Engineer: The target is a DUF3630 family protein, possibly just one domain of it, and the binder is a nanobody of 119 residues.

Target sequence: MHFGLERYQLAPCSVVLSLSEFDFDRFPQWGEVLLAQLPATLIEAQLDGDLHSWLIDFEDCRLLLKAEHYSEAVWLEPIDPVQSQAVMDYLAQLFERGFHLVV

Starting design: QVQLVESGGGLVQAGGSLRLSCAASGYTSDIRKMGWYRQAPGKERELVAGIYRLTGRTYYADSVKGRFTISRDNAKNTVYLQMNSLKPEDTAVYYCAADGSSSSSVEYWGQGTQVTVSS

How does the nanobody sit?

Analyst: All structures and outcomes here are computed predictions, and none comes from an experiment. Numbering runs sequentially along each chain, not by an antibody scheme.

The nanobody gathers around an acidic target loop containing E59 and D60. From CDR1, R32 and K33 form salt bridges with D60. From CDR2, Y52 lies against both acidic residues and hydrogen-bonds to D60, while L54, T55 and R57 hydrogen-bond to E59. The binder's L54 also meets the target's strand residue F58 and helix residue Y90. Along that helix, the binder's T55 reaches V87 and Y90, and its R57 reaches A86 and V87.

Engineer: What does R53K do in CDR2?

Analyst: It scores level with the starting design. The arginine only grazes target P39 and E59, and lysine grazes just E59. Both are positively charged, and the side chain seems to have little interface to lose. The starting design remains the working design.

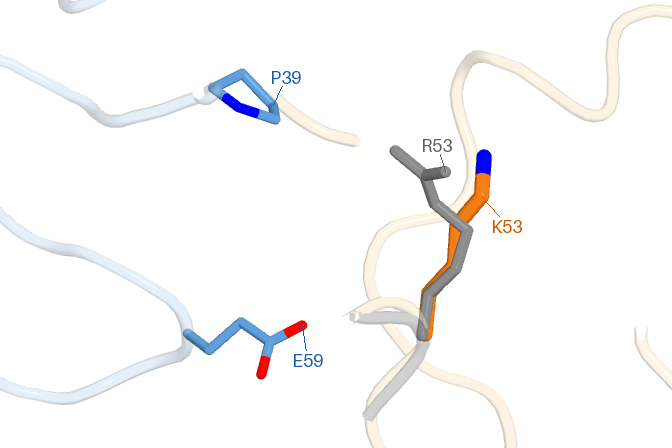
R53K is shown near target P39 and E59, with the old side chain in gray, the new one in orange and target residues in blue. Only one of the repeated predictions is pictured each time, with dashes for its possible hydrogen bonds; the text goes by what most predictions agree on, which may be fewer bonds.

Engineer: And Y52S, next door?

Analyst: Computed binding goes down sharply. Tyrosine covers target E59 and D60 and hydrogen-bonds to D60, whereas the serine variant cannot be placed reliably on the target. Serine keeps a hydroxyl, but probably lacks the reach and broad surface of the ring.

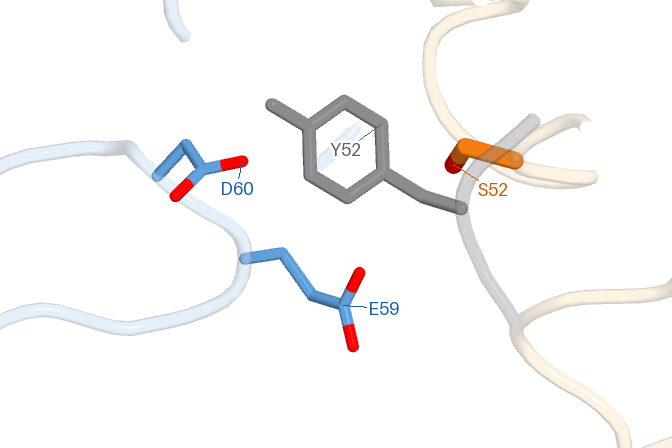
Y52S is shown with target E59 and D60.

Engineer: How about K33Y+S101H, in CDR1 and CDR3?

Analyst: That design scores far below the working design. The binder's K33 gives up its salt bridge with target D60, and its S101 loses a faint brush with target T41. Neither replacement finds a lasting contact. The lost charge pair is the likelier cause, though the two substitutions are not separated.

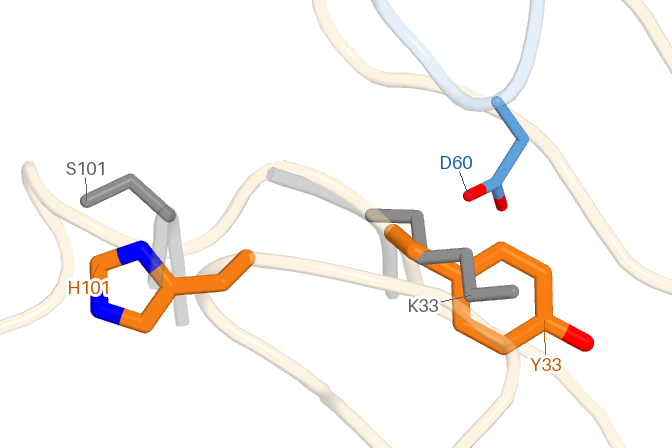
K33Y+S101H is shown with target D60.

Engineer: What happens with Y52L?

Analyst: It is predicted to destabilize the complex severely. As with serine, no trustworthy binding arrangement emerges. Leucine offers hydrophobic bulk but has neither a flat ring nor a hydroxyl for target D60, which suggests that bulk alone is insufficient.

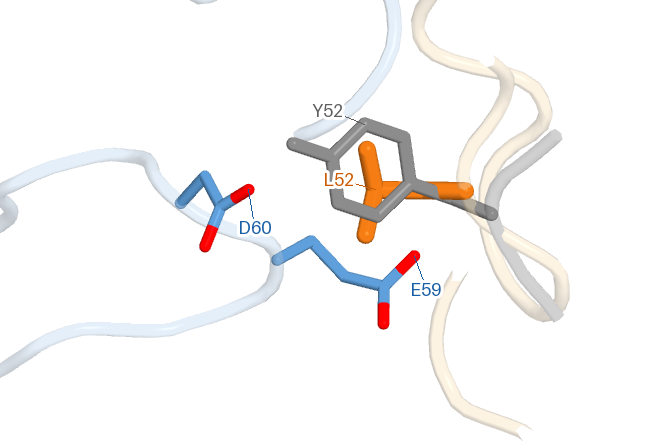
Y52L is shown beside target E59 and D60.

Engineer: What about S29D+T55S?

Analyst: The pair is computed to be favorable and enters the working design. Binder position 29, in CDR1, makes no persistent target contact as either residue. At binder position 55, serine drops threonine's methyl group and some packing against target E59, but keeps the hydrogen bonds to E59 and the contacts with V87 and Y90. The binder's R57 also gains contact with target C61. The smaller residue may let CDR2 settle differently, but neither substitution can be credited alone.

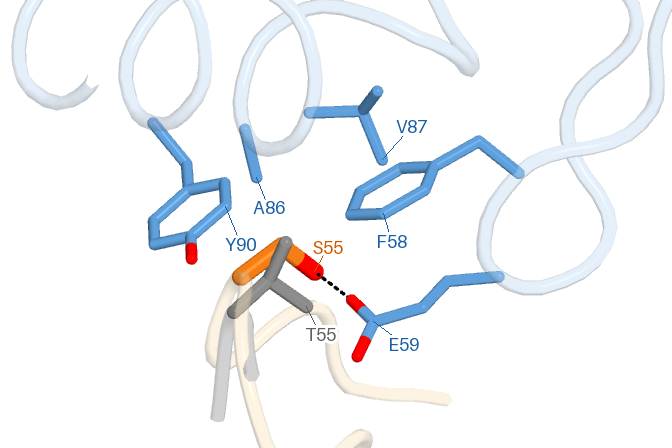
T55S is shown among target F58, E59, A86, V87 and Y90.

Engineer: Does S102T in CDR3 change anything?

Analyst: Computed binding is essentially unchanged. Neither serine nor threonine engages the target consistently, so the extra methyl group apparently has nothing to rest against. The working design keeps serine.

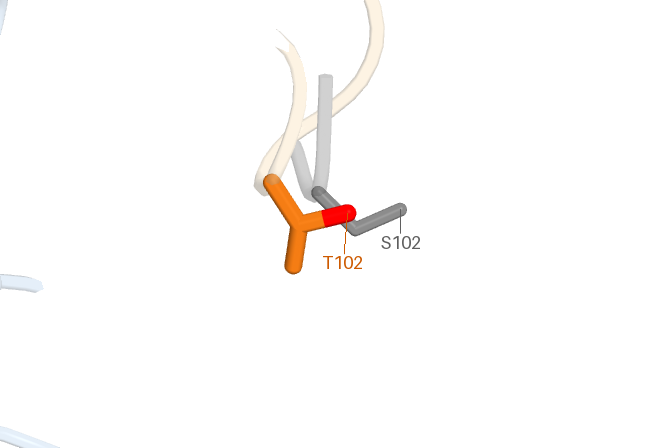
S102T is shown with no target residue close enough to draw.

Engineer: And V106T, further along that loop?

Analyst: It scores about even with the working design and is not kept. Threonine resembles valine in shape while adding polarity, but neither holds a contact with the target.

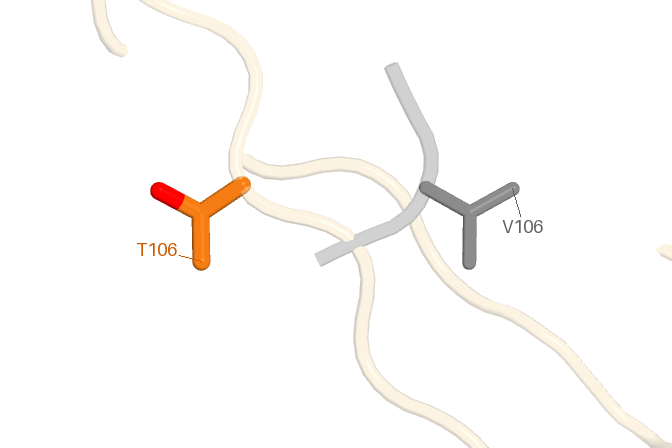
V106T is shown with the old binder laid onto the new pose and no target residue near enough to draw.

Engineer: What does R32K do in CDR1?

Analyst: Computed binding goes up. Lysine preserves arginine's salt bridge with target D60 and also nestles against that residue. Its slimmer tip may fit more closely beside the acidic loop while supplying the same charge. K32 joins the working design.

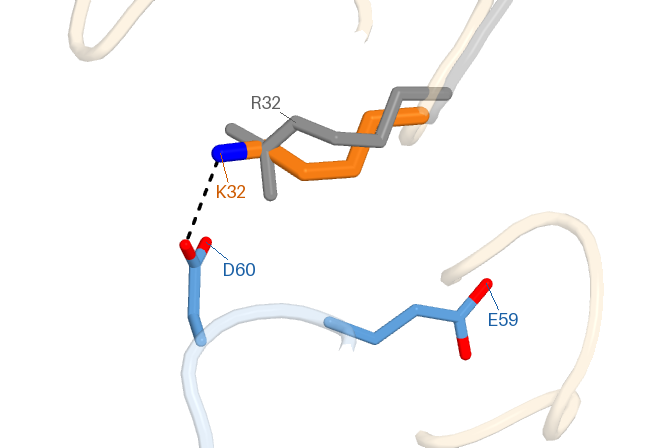
R32K is shown with target E59 and D60.

Engineer: With that lysine in place, how does V106T fare?

Analyst: Again it is computed to be neutral. The binder's K32 picks up contact with target E59 in this model, but position 106 itself still has no stable partner on the target. Valine stays.

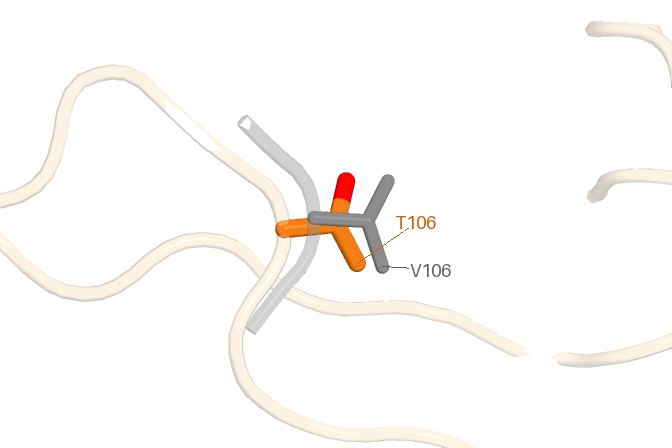
V106T is shown with no target residue within drawing range.

Engineer: What about K32F?

Analyst: That design scores below the working design. Phenylalanine leans against target E59 but loses both the packing and the salt bridge with D60. Since arginine and lysine both make that bridge, positive charge appears to suit this spot better than a neutral ring.

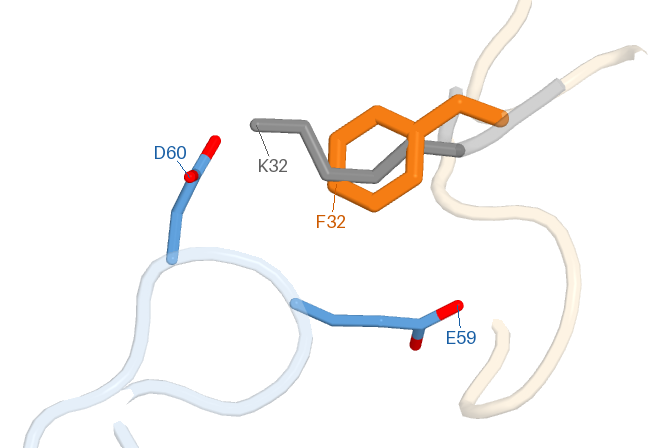
K32F is shown next to target E59 and D60.

Engineer: How does Y52D+L54G come out in CDR2?

Analyst: It is computed to be highly unfavorable, and the model finds no dependable way to seat it. Aspartate would bring negative charge to target E59 and D60, where tyrosine sat. Glycine removes the leucine side chain that meets target F58, E59 and Y90. Either could be damaging, and their shares are unknown.

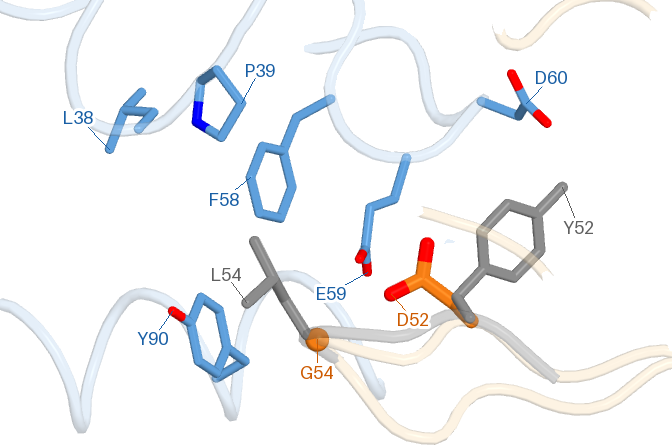
Y52D+L54G is shown laid onto the earlier design's pose, with target residues including F58, E59, D60 and Y90.

Engineer: And S55T+R57S?

Analyst: The combination is predicted to destabilize the complex. The restored threonine keeps the hydrogen bonds to target E59 and touches V87 and Y90. At binder position 57, arginine hydrogen-bonds to the E59 backbone and lies along target C61, Q83 and A86, whereas serine only just reaches A86. Lost reach is a plausible cause, but the threonine may contribute too.

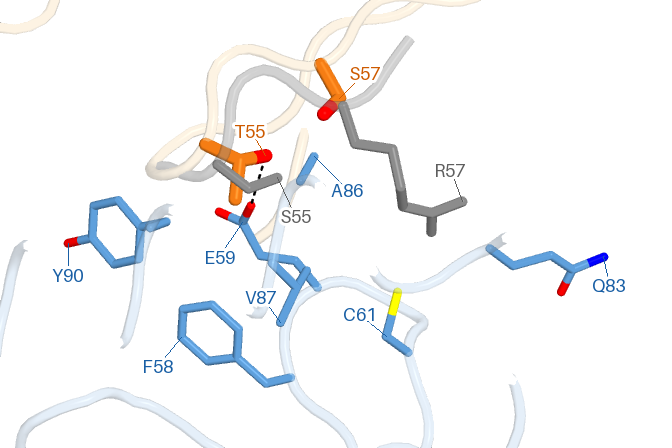
S55T+R57S is shown with target residues including E59, C61, Q83, A86, V87 and Y90.

Engineer: What does Y52K do?

Analyst: Computed binding falls a long way. Lysine still lies against target E59 and D60, and even forms a salt bridge with D60. However, the binder's K32 loses its packing and salt bridge with D60, and its R57 switches its hydrogen bond from the backbone of target E59 to that of Q83. The new lysine may compete with K32 for the same acid. Like the other replacements here, it also lacks tyrosine's ring, which may help organize the neighboring contacts.

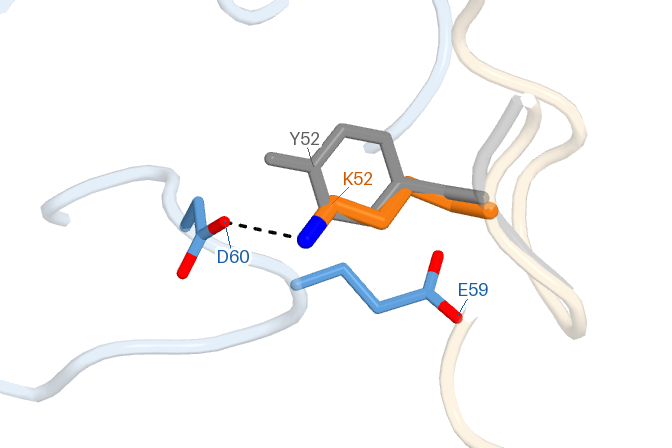
Y52K is shown with target E59 and D60.

Engineer: How about R57Q alone?

Analyst: It scores on a par with the working design. Glutamine gives up the hydrogen bond to the target's E59 backbone and the packing with C61 and Q83, but hydrogen-bonds to the Q83 backbone and stays against A86. The binder's K32 also gains contact with E59. A long polar side chain seems adequate here even without a charge. The working design retains arginine.

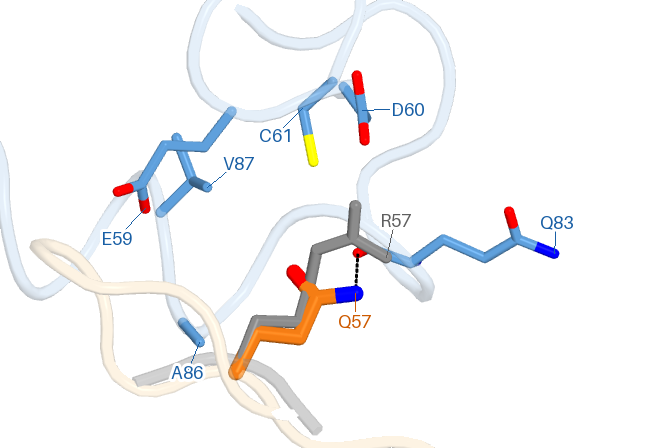
R57Q is shown with target residues including E59, C61, Q83 and A86.

Engineer: What comes of R53G+L54F?

Analyst: That pair is computed to be unfavorable. Both binder positions keep their backbone hydrogen bonds to target E59. Phenylalanine retains target Y90 and reaches P39, but loses leucine's packing with F58 and E59. Elsewhere, the binder's S55 gains Y90 and its R57 loses C61. The ring may fit less well, or glycine may loosen the loop, and this design cannot distinguish the two.

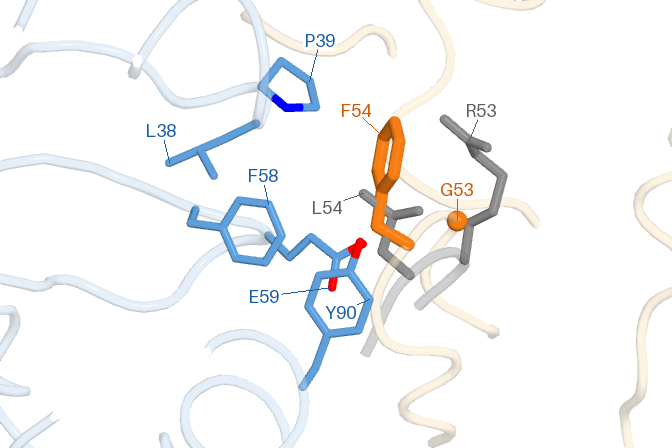
R53G+L54F is shown with target L38, P39, F58, E59 and Y90.

Engineer: And S101N in CDR3?

Analyst: It is predicted to stabilize the complex. Serine has no regular contact in the working design, while asparagine rests against target P39, and the binder's K32 gains contact with E59. Asparagine's extra length probably bridges the gap to the proline. Size alone may not be enough, since histidine found no lasting contact, although that design also carried K33Y. N101 is carried forward.

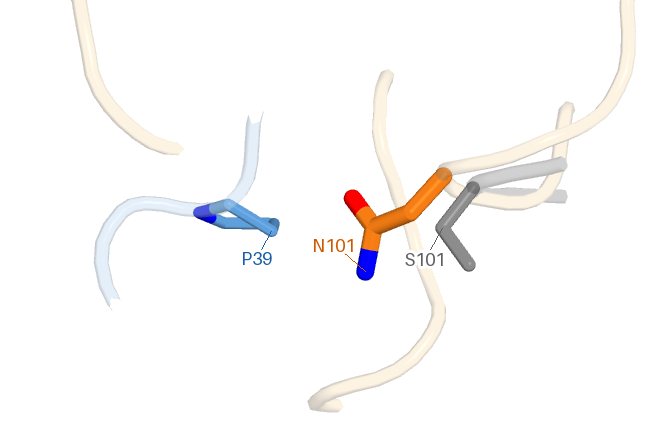
S101N is shown beside target P39.

Engineer: What about R53M+L54I?

Analyst: The design scores far below the working design. Methionine loses the backbone hydrogen bond that the binder's R53 makes to target E59. Isoleucine keeps its own, along with target F58 and Y90, but trades packing against E59 for P39. The binder's S55 shifts from target A86 and V87 to Y90, its R57 gains V87, and its N101 loses P39. This suggests a disturbance spreading beyond CDR2, which cannot be assigned to either substitution alone.

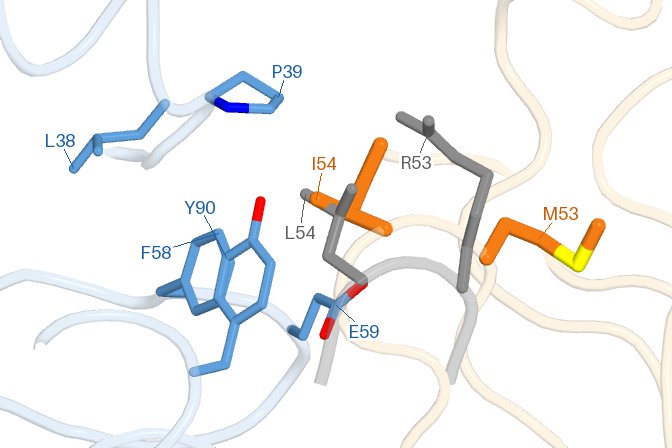
R53M+L54I is shown with target L38, P39, F58, E59 and Y90.

Engineer: Which design is best overall?

Analyst: The one carrying S29D+R32K+T55S+S101N. It scores far above the starting design, and its interface is predicted with confidence.

Final design: QVQLVESGGGLVQAGGSLRLSCAASGYTDDIKKMGWYRQAPGKERELVAGIYRLSGRTYYADSVKGRFTISRDNAKNTVYLQMNSLKPEDTAVYYCAADGNSSSSVEYWGQGTQVTVSS

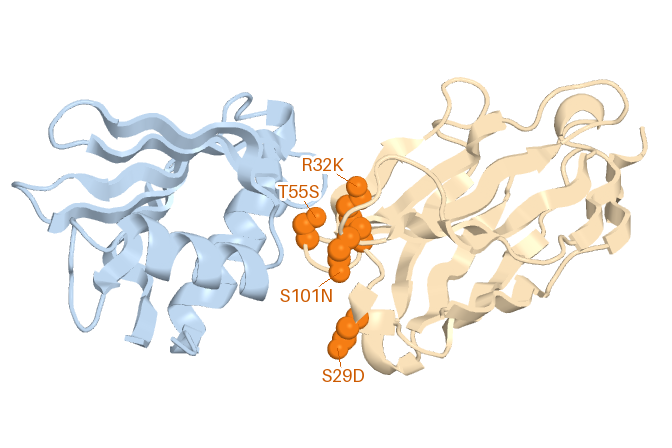
The whole final complex is shown with the target in pale blue, the binder in pale orange and the side chains that differ from the start as orange spheres.

Engineer: So what does this target want from a binder?

Analyst: The predictions favor a close fit around its E59 and D60. On the binder, that means positive side chains at 32 and 33 to pair with D60, with lysine preferred over arginine at 32. It also means tyrosine at 52, covering both acids and hydrogen-bonding to D60.

Binder positions 53 to 55 hold target E59 through backbone hydrogen bonds. The best design has arginine at 53, leucine at 54 against target F58 and Y90, and a small hydroxyl-bearing serine at 55, though the evidence for the latter two comes only from paired substitutions. Binder position 57 appears to suit a long polar residue that reaches the target helix, and asparagine at 101 adds contact with target P39.

The predictions argue against replacing the binder's Y52, even with a residue that offers a salt bridge, against removing the positive charges facing target D60, and against reshaping binder positions 53 and 54 together. Conservative changes at binder positions 102 and 106, away from the target, bring no computed gain.